Researcher: The target is a plasmid stabilization system protein from Thermodesulfobacteriota.

Target sequence: MGRALVISKKANAFIVSLPESQRKKIKEAVTRLLAGDFEGLDIKKLQPHPHDFRLRVSGVRILFTSEPERLFIFKAGLRGDVYK

Starting minibinder sequence: MTLEEAEREKARAFRRLEDDAAEDIVYLVARAEIDYTPEDEARIRRYLRRYSRRQRRAFWRYLDRLLAQ

In silico complex, binder last:
Amino acid sequence: MGRALVISKKANAFIVSLPESQRKKIKEAVTRLLAGDFEGLDIKKLQPHPHDFRLRVSGVRILFTSEPERLFIFKAGLRGDVYK
Amino acid sequence: MTLEEAEREKARAFRRLEDDAAEDIVYLVARAEIDYTPEDEARIRRYLRRYSRRQRRAFWRYLDRLLAQ
């Protein structure tokens, strides 16, 4: 059973501003995350909070919380922009 | 102190951090903006023991200004 996808307002605004090729790659990766398929994805567990992760795809970094009922994307940006 | 002043103080305190350390700070700030409980604060305080007192002070001053907006 798939999980619901929730995206923060700021993260959504960033993602929709990207070129289509990057958006498609992000959508593909997130779809796999929702299905529980992590193989081959560039994912890092974040500390100190439980259940927080960073996905890297096409130079885009996506920070998310993985919950049983949903996947919550709360920040997204390019490599340098995420640090700003 | 203004948000910009707090941001500059934070930048000075963390000036020579490697990419991983900078990622830590960005993540902690971003996470606090979406949900911030006493338990979250305690976890962050324990994690930040890896940084100097000056760095911790600058971080908390910045976060306080940011969350006050």

Modeller: All structures and binding outcomes here are computed predictions, not measurements.

Researcher: Does Val26Met/Ile44Met leave the binder's predicted affinity intact?

Modeller: Predicted affinity actually increases, and this candidate becomes the working design. In binder helix 2, Val26 rests against target Val82, whereas the longer Met26 reaches target Arg61, Leu63 and Lys75. In helix 3, Ile44 lies against target His49, while Met44 only grazes that residue and Pro48. The contacts suggest position 26 matters more, but the mutations come together, so neither can take the credit.

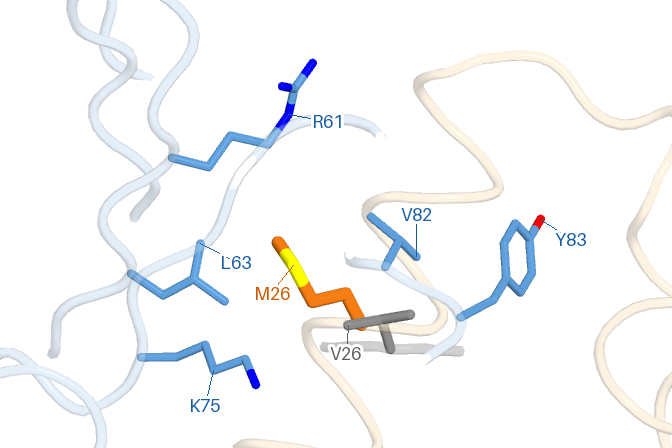
Binder mutation Val26Met, with the old side chain gray, the new one orange, and target Arg61, Leu63, Lys75, Val82 and Tyr83 blue. In every panel, a dashed line is a polar contact in that particular model; a bond that most other predictions lack is treated as absent in the text.

Researcher: Would Ala22Ile be a step backward for this binder?

Modeller: Yes, predicted binding worsens sharply. Ala22, in binder helix 2, sits against target Tyr83, and with isoleucine no reliable complex emerges. There may be too little room for a branched side chain, so alanine stays.

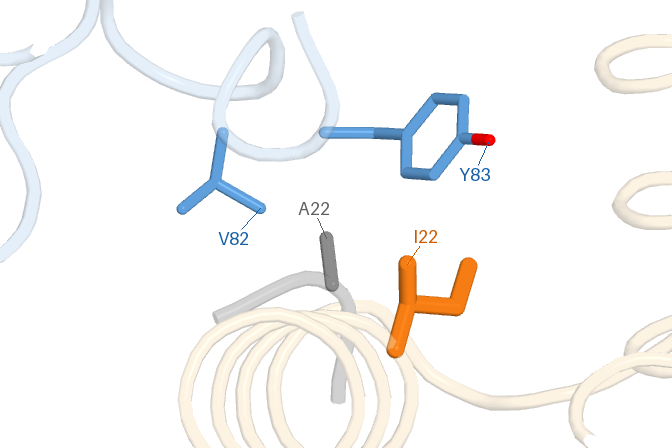
Binder mutation Ala22Ile beside target Val82 and Tyr83.

Researcher: If the binder carried Arg43Tyr, would its binding get stronger?

Modeller: Yes, it is predicted to get stronger, and the mutation joins the working design. Arg43, in binder helix 3, contacts target Pro48 and His49; tyrosine lies against Gln47 and Pro48 of the same loop. Aromatic rings often stack well on proline, which may explain the gain. Elsewhere, binder Asp19 gains a salt bridge to target Arg61, and binder Asp20 and Glu23 to target Arg56, although binder Tyr47 loses its hold on the loop.

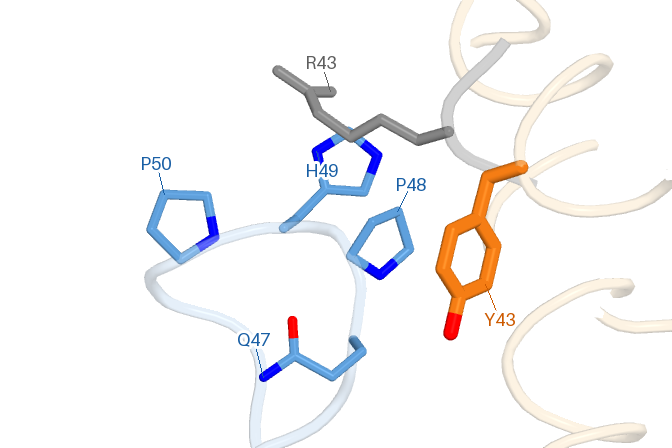
Binder mutation Arg43Tyr with target Gln47, Pro48, His49 and Pro50.

Researcher: What happens to binding in the Asp40Leu variant?

Modeller: It is expected to stay put. Asp40, in binder helix 3, touches and hydrogen-bonds to target His49, while leucine leans on target Pro48 instead. Exchanging a polar contact for a nonpolar one seems an even trade, and the working design keeps aspartate.

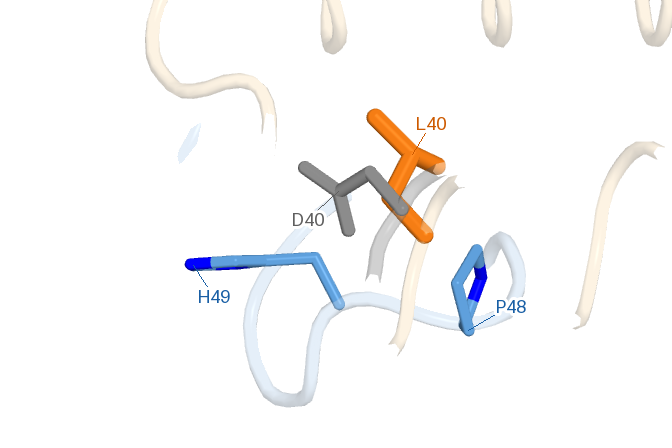
Binder mutation Asp40Leu near target Pro48 and His49.

Researcher: Explain how Arg31Tyr changes binding to the target.

Modeller: It severely erodes predicted binding. Arg31, in binder helix 2, hydrogen-bonds to target His49 and forms a salt bridge with target Asp52. The tyrosine candidate cannot be placed with confidence, plausibly because a neutral ring cannot replace that charge pairing. Arginine stays.

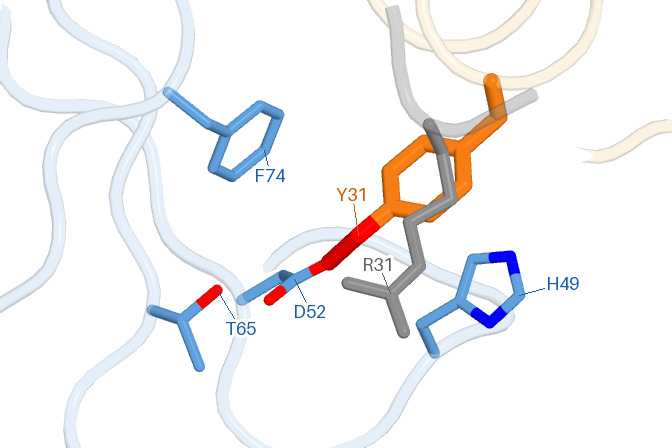
Binder mutation Arg31Tyr with target His49, Asp52, Thr65 and Phe74.

Researcher: Does Met26Leu leave the binder's affinity intact?

Modeller: No, predicted affinity drops steeply, so the mutation is set aside. In the working design, Met26 nestles among target Arg61, Leu63, Lys75 and Val82; leucine yields no dependable binding arrangement. Both are hydrophobic and similar in size, so shape may be the issue: leucine branches and has less reach.

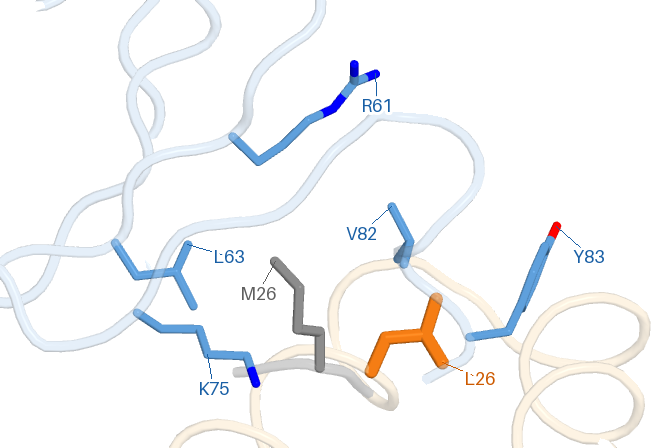
Binder mutation Met26Leu, overlaid on the earlier design's pose, with target Arg61, Leu63, Lys75 and Val82.

Researcher: Would Glu23Arg be a step backward?

Modeller: Yes, modelled binding becomes far worse. Glu23, in binder helix 2, forms salt bridges with target Lys44, Arg54, Arg56 and Arg61. Arginine would bring a positive charge into that positive cluster, and repulsion probably explains why no convincing complex appears. Glutamate stays.

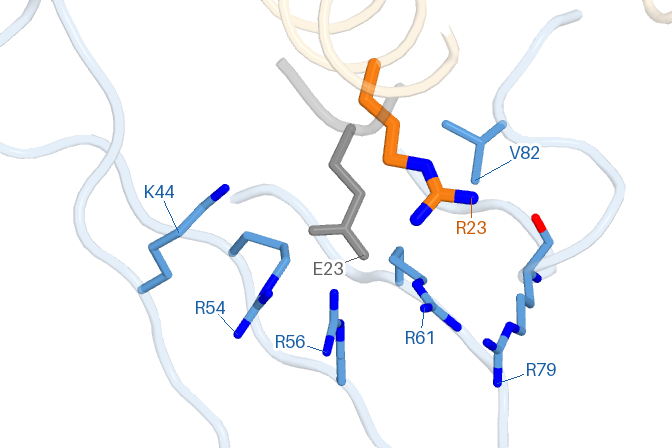
Binder mutation Glu23Arg, overlaid on the earlier design's pose, with target Lys44, Arg54, Arg56 and Arg61.

Researcher: If the binder carried Arg16Trp/Tyr43Gly, would it bind more strongly?

Modeller: No, predicted binding would weaken greatly, and neither mutation is kept. Arg16, in a binder loop, has no consistent target contact, while binder Tyr43 lies against target Gln47 and Pro48. With both replaced, the binder's placement is uncertain. Glycine removes the ring and may loosen helix 3, but its effect cannot be separated from that of the tryptophan.

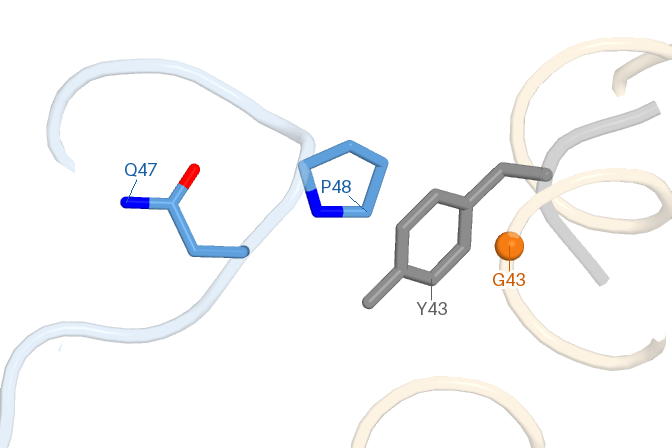
Binder mutation Tyr43Gly beside target Gln47 and Pro48.

Researcher: What happens to binding in the Glu33Pro variant?

Modeller: It is expected to fall a long way, so Glu33 stays. This glutamate in binder helix 2 forms a salt bridge with target Lys10, whereas proline makes no lasting contact. The bridges from binder Asp19 to target Arg61 and binder Asp20 to target Arg56 also disappear. Proline lacks the backbone hydrogen that helices use for bonding, so it may distort the main binding helix.

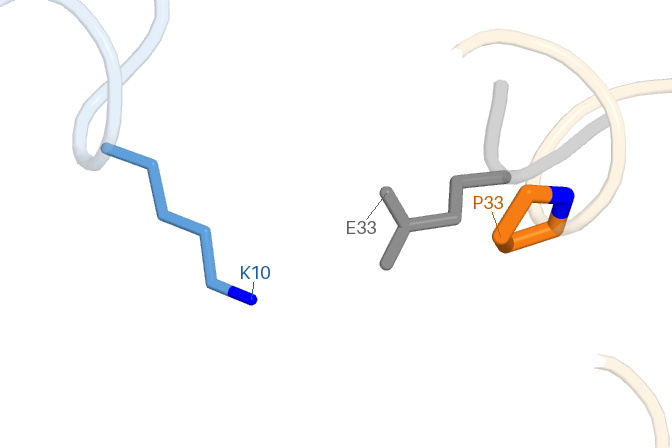
Binder mutation Glu33Pro near target Lys10.

Researcher: Briefly, how does Glu23Lys change binding?

Modeller: It erodes predicted binding badly and is not kept. Binder Glu23 pairs with the basic cluster around target Arg54 and Arg61, and the lysine candidate finds no trustworthy fit. Lysine and arginine differ in shape but fare alike here, which points to their shared positive charge.

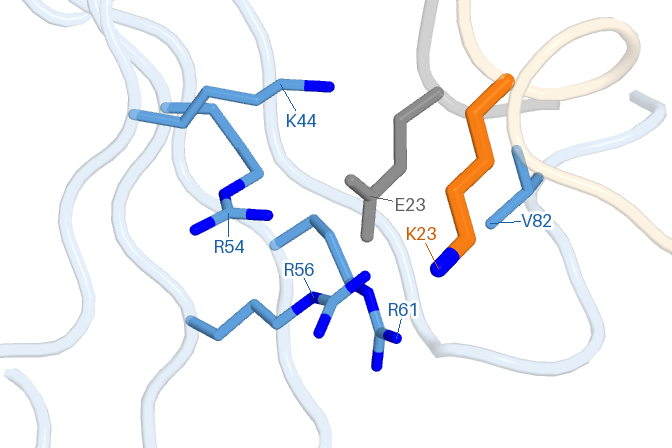
Binder mutation Glu23Lys, overlaid on the earlier design's pose, with target Lys44, Arg54, Arg56 and Arg61.

Researcher: Does Met26Trp leave the binder's affinity intact?

Modeller: Computed affinity actually rises, and Trp26 enters the working design. It retains methionine's contacts with target Arg61, Leu63, Lys75 and Val82 and extends to Ala76 and Gly77 on a target strand. Those small residues plausibly leave space that a broad, flat ring can cover and leucine cannot. New hydrogen bonds also link binder Lys10 to the backbone of target Lys84, and binder Asp19 to target Tyr83.

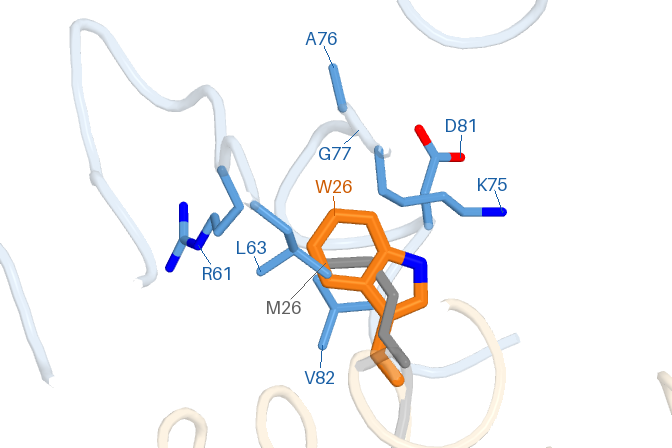
Binder mutation Met26Trp with target Arg61, Leu63, Lys75, Ala76, Gly77 and Val82.

Researcher: Would Glu23Tyr be a step backward for this binder?

Modeller: Yes, predicted binding worsens greatly, so Glu23 remains. Tyrosine still touches target Arg54, Arg61 and Val82, and hydrogen-bonds to Arg61, but glutamate's salt bridges to target Arg54, Arg56 and Arg61 are gone. Binder Asp20 also loses its bridge to target Arg56. Avoiding a positive charge is apparently not enough: this site seems to need a negative one.

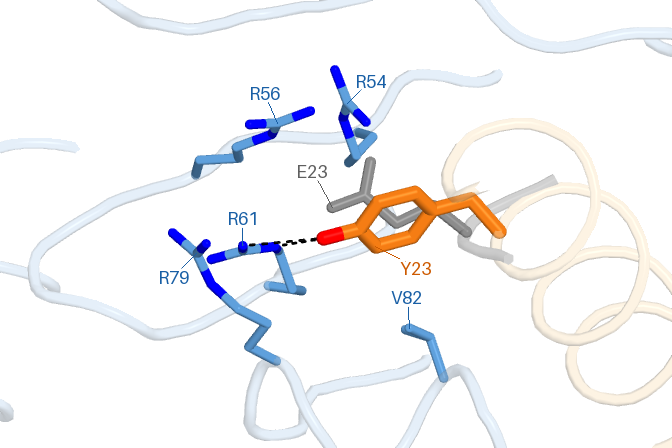
Binder mutation Glu23Tyr with target Arg54, Arg56, Arg61 and Val82.

Researcher: If the binder carried Ala11Val/Ile34Pro, would binding get stronger?

Modeller: No, it is predicted to be much weaker, and the pair is dropped. Ala11, in binder helix 1, only brushes target Tyr83 and Lys84, while Ile34, in binder helix 2, rests on target Phe74. The candidate has no well-defined position on the target. Proline could disrupt both the helix and that hydrophobic contact, though valine may contribute too.

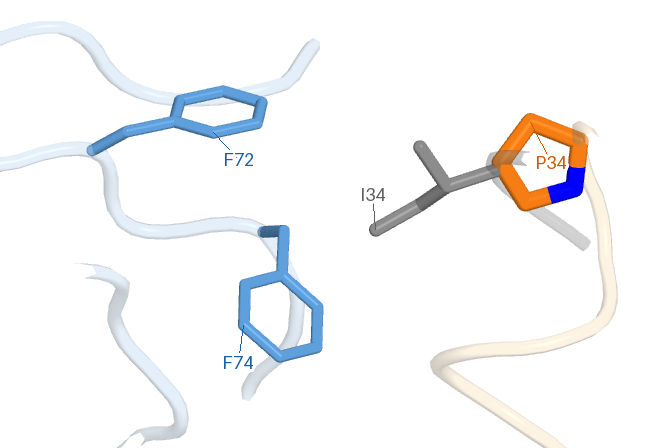
Binder mutation Ile34Pro beside target Phe72 and Phe74.

Researcher: What happens to binding in the Asp19His variant?

Modeller: Predicted binding stays about level, and the working design keeps Asp19. This helix 2 residue forms salt bridges with target Arg61 and Arg79 and hydrogen bonds with target Tyr83. Histidine gives up the bridges but hydrogen-bonds to target Arg56 and the Arg79 backbone, while touching target Val82 and Tyr83. The new contacts appear to compensate, so charge seems less critical here than at binder position 23.

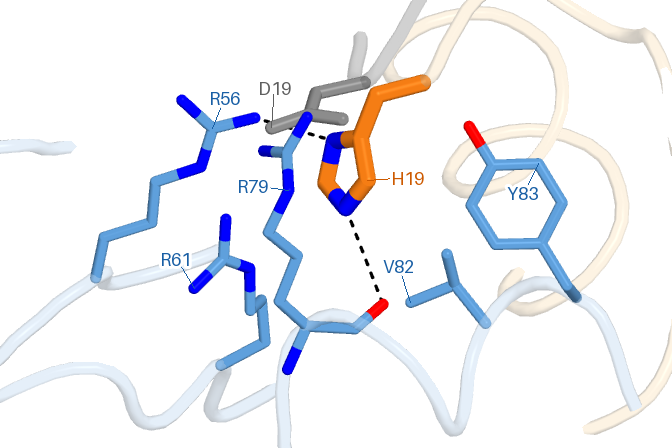
Binder mutation Asp19His with target Arg56, Arg61, Arg79, Val82 and Tyr83.

Researcher: Explain how Leu17Tyr changes binding.

Modeller: It erodes modelled binding, so leucine stays. With either side chain, the backbone of this binder loop residue hydrogen-bonds to target Tyr83. Tyrosine adds packing against that same residue, but binder Asp20 loses its salt bridge to target Arg54. That loss may outweigh the added contact.

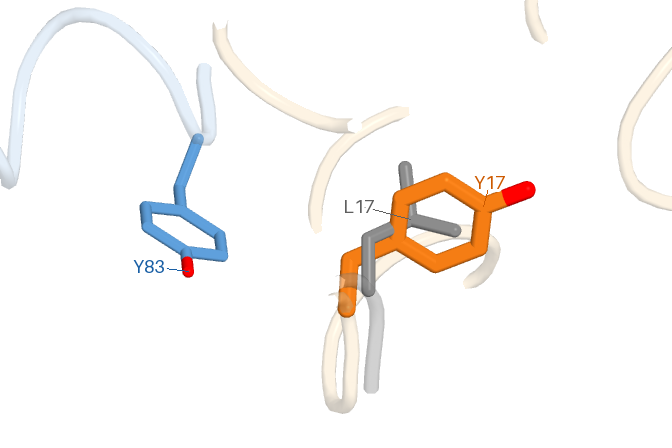
Binder mutation Leu17Tyr near target Tyr83.

Researcher: Does Tyr43Phe leave the binder's affinity intact?

Modeller: Yes, predicted affinity is essentially intact. Both rings lie against target Gln47 and Pro48, which suggests that the ring does the work and the hydroxyl adds little. With no clear gain, the working design retains tyrosine.

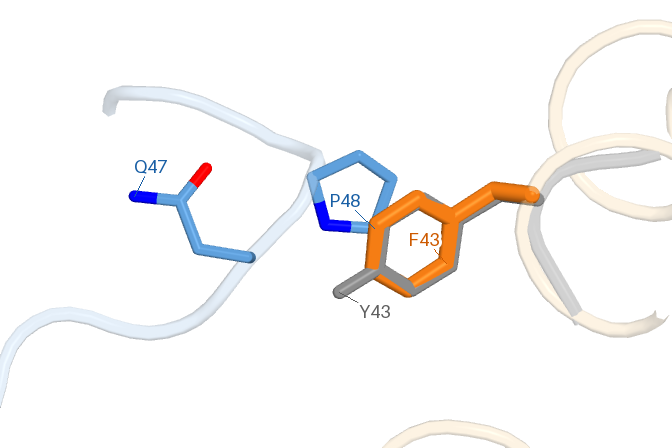
Binder mutation Tyr43Phe beside target Gln47 and Pro48.

Researcher: Would Tyr43Ile be a step backward?

Modeller: Yes, a large one in the predictions, so it is not adopted. Isoleucine keeps tyrosine's contact with target Pro48 but not with Gln47, which binder Tyr47 picks up. Farther away, binder Glu7 parts from target Lys84, and binder Leu17 loses its backbone hydrogen bond to target Tyr83. Since phenylalanine is tolerated, the target loop seems to prefer a flat aromatic face over hydrophobicity alone.

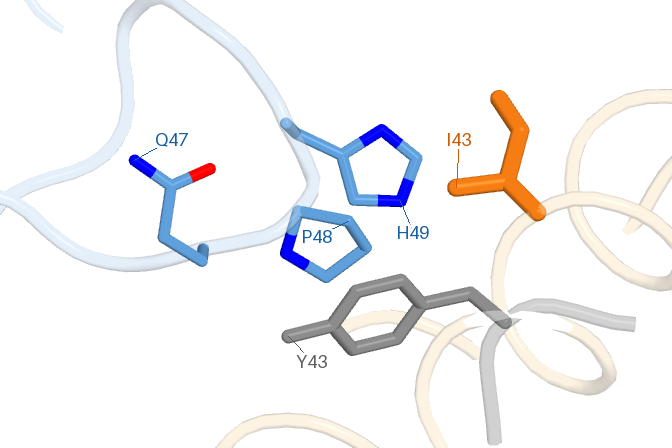
Binder mutation Tyr43Ile with target Gln47, Pro48 and His49.

Researcher: If the binder carried Glu18Trp, would its binding get stronger?

Modeller: No, computed binding would be far weaker, and Glu18 stays. This binder loop residue hardly reaches target Tyr83, whereas tryptophan settles against it. However, binder Leu17 loses its hydrogen bond to that tyrosine, and binder Glu7 and Lys10 lose contacts with target Lys84. The bulky ring may disturb how the end of the target chain sits on the binder.

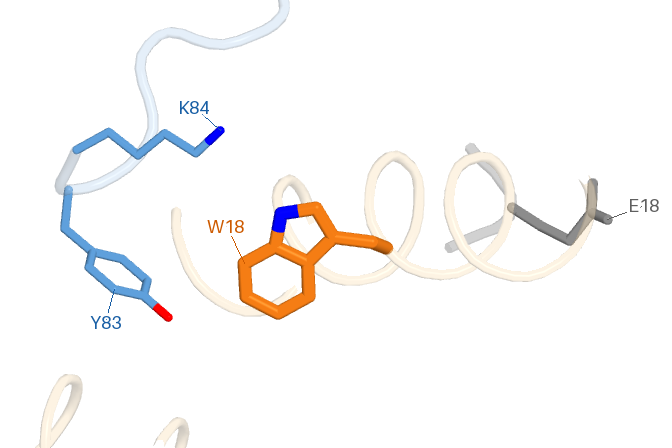
Binder mutation Glu18Trp, with the old binder overlaid on the new pose, near target Tyr83 and Lys84.

Researcher: Which candidate ranks best overall?

Modeller: The one carrying Val26Trp/Arg43Tyr/Ile44Met relative to the start. Its predicted binding is far better than the starting design's, and its interface is modelled with confidence.

Final sequence: MTLEEAEREKARAFRRLEDDAAEDIWYLVARAEIDYTPEDEAYMRRYLRRYSRRQRRAFWRYLDRLLAQ

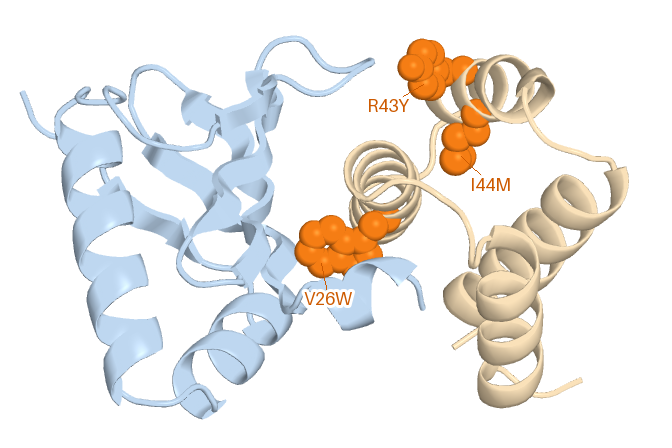
The whole final complex, with the target pale blue, the binder pale orange and the side chains that differ from the start as orange spheres.

Researcher: What does this target want from a binder?

Modeller: The predictions favor an acidic stretch of binder helix 2 facing target Lys44, Arg54, Arg56 and Arg61. Binder Glu23 is central, supported by Asp19, Asp20 and Asp24, although position 19 also accepts histidine. Farther along, they favor binder Arg31 paired with target Asp52, and binder Glu33 with target Lys10 and Lys75.

For packing, they favor a small alanine at binder position 22 against target Tyr83, a broad tryptophan at 26 covering target Leu63 and Lys75 through Gly77, and tyrosine or phenylalanine at 43 against target Gln47 and Pro48. Binder Tyr27, Ala30 and Ile34 also meet target Phe74, though no candidate isolates their contributions or that of binder Met44. Binder position 40 accepts aspartate or leucine.

On the binder, the predictions argue against a positive charge or tyrosine at 23, leucine at 26, tyrosine at 31, isoleucine at 22 or 43, and proline in helix 2. They also disfavor large aromatics at loop positions 17 and 18, where extra packing against target Tyr83 comes with lost polar contacts elsewhere.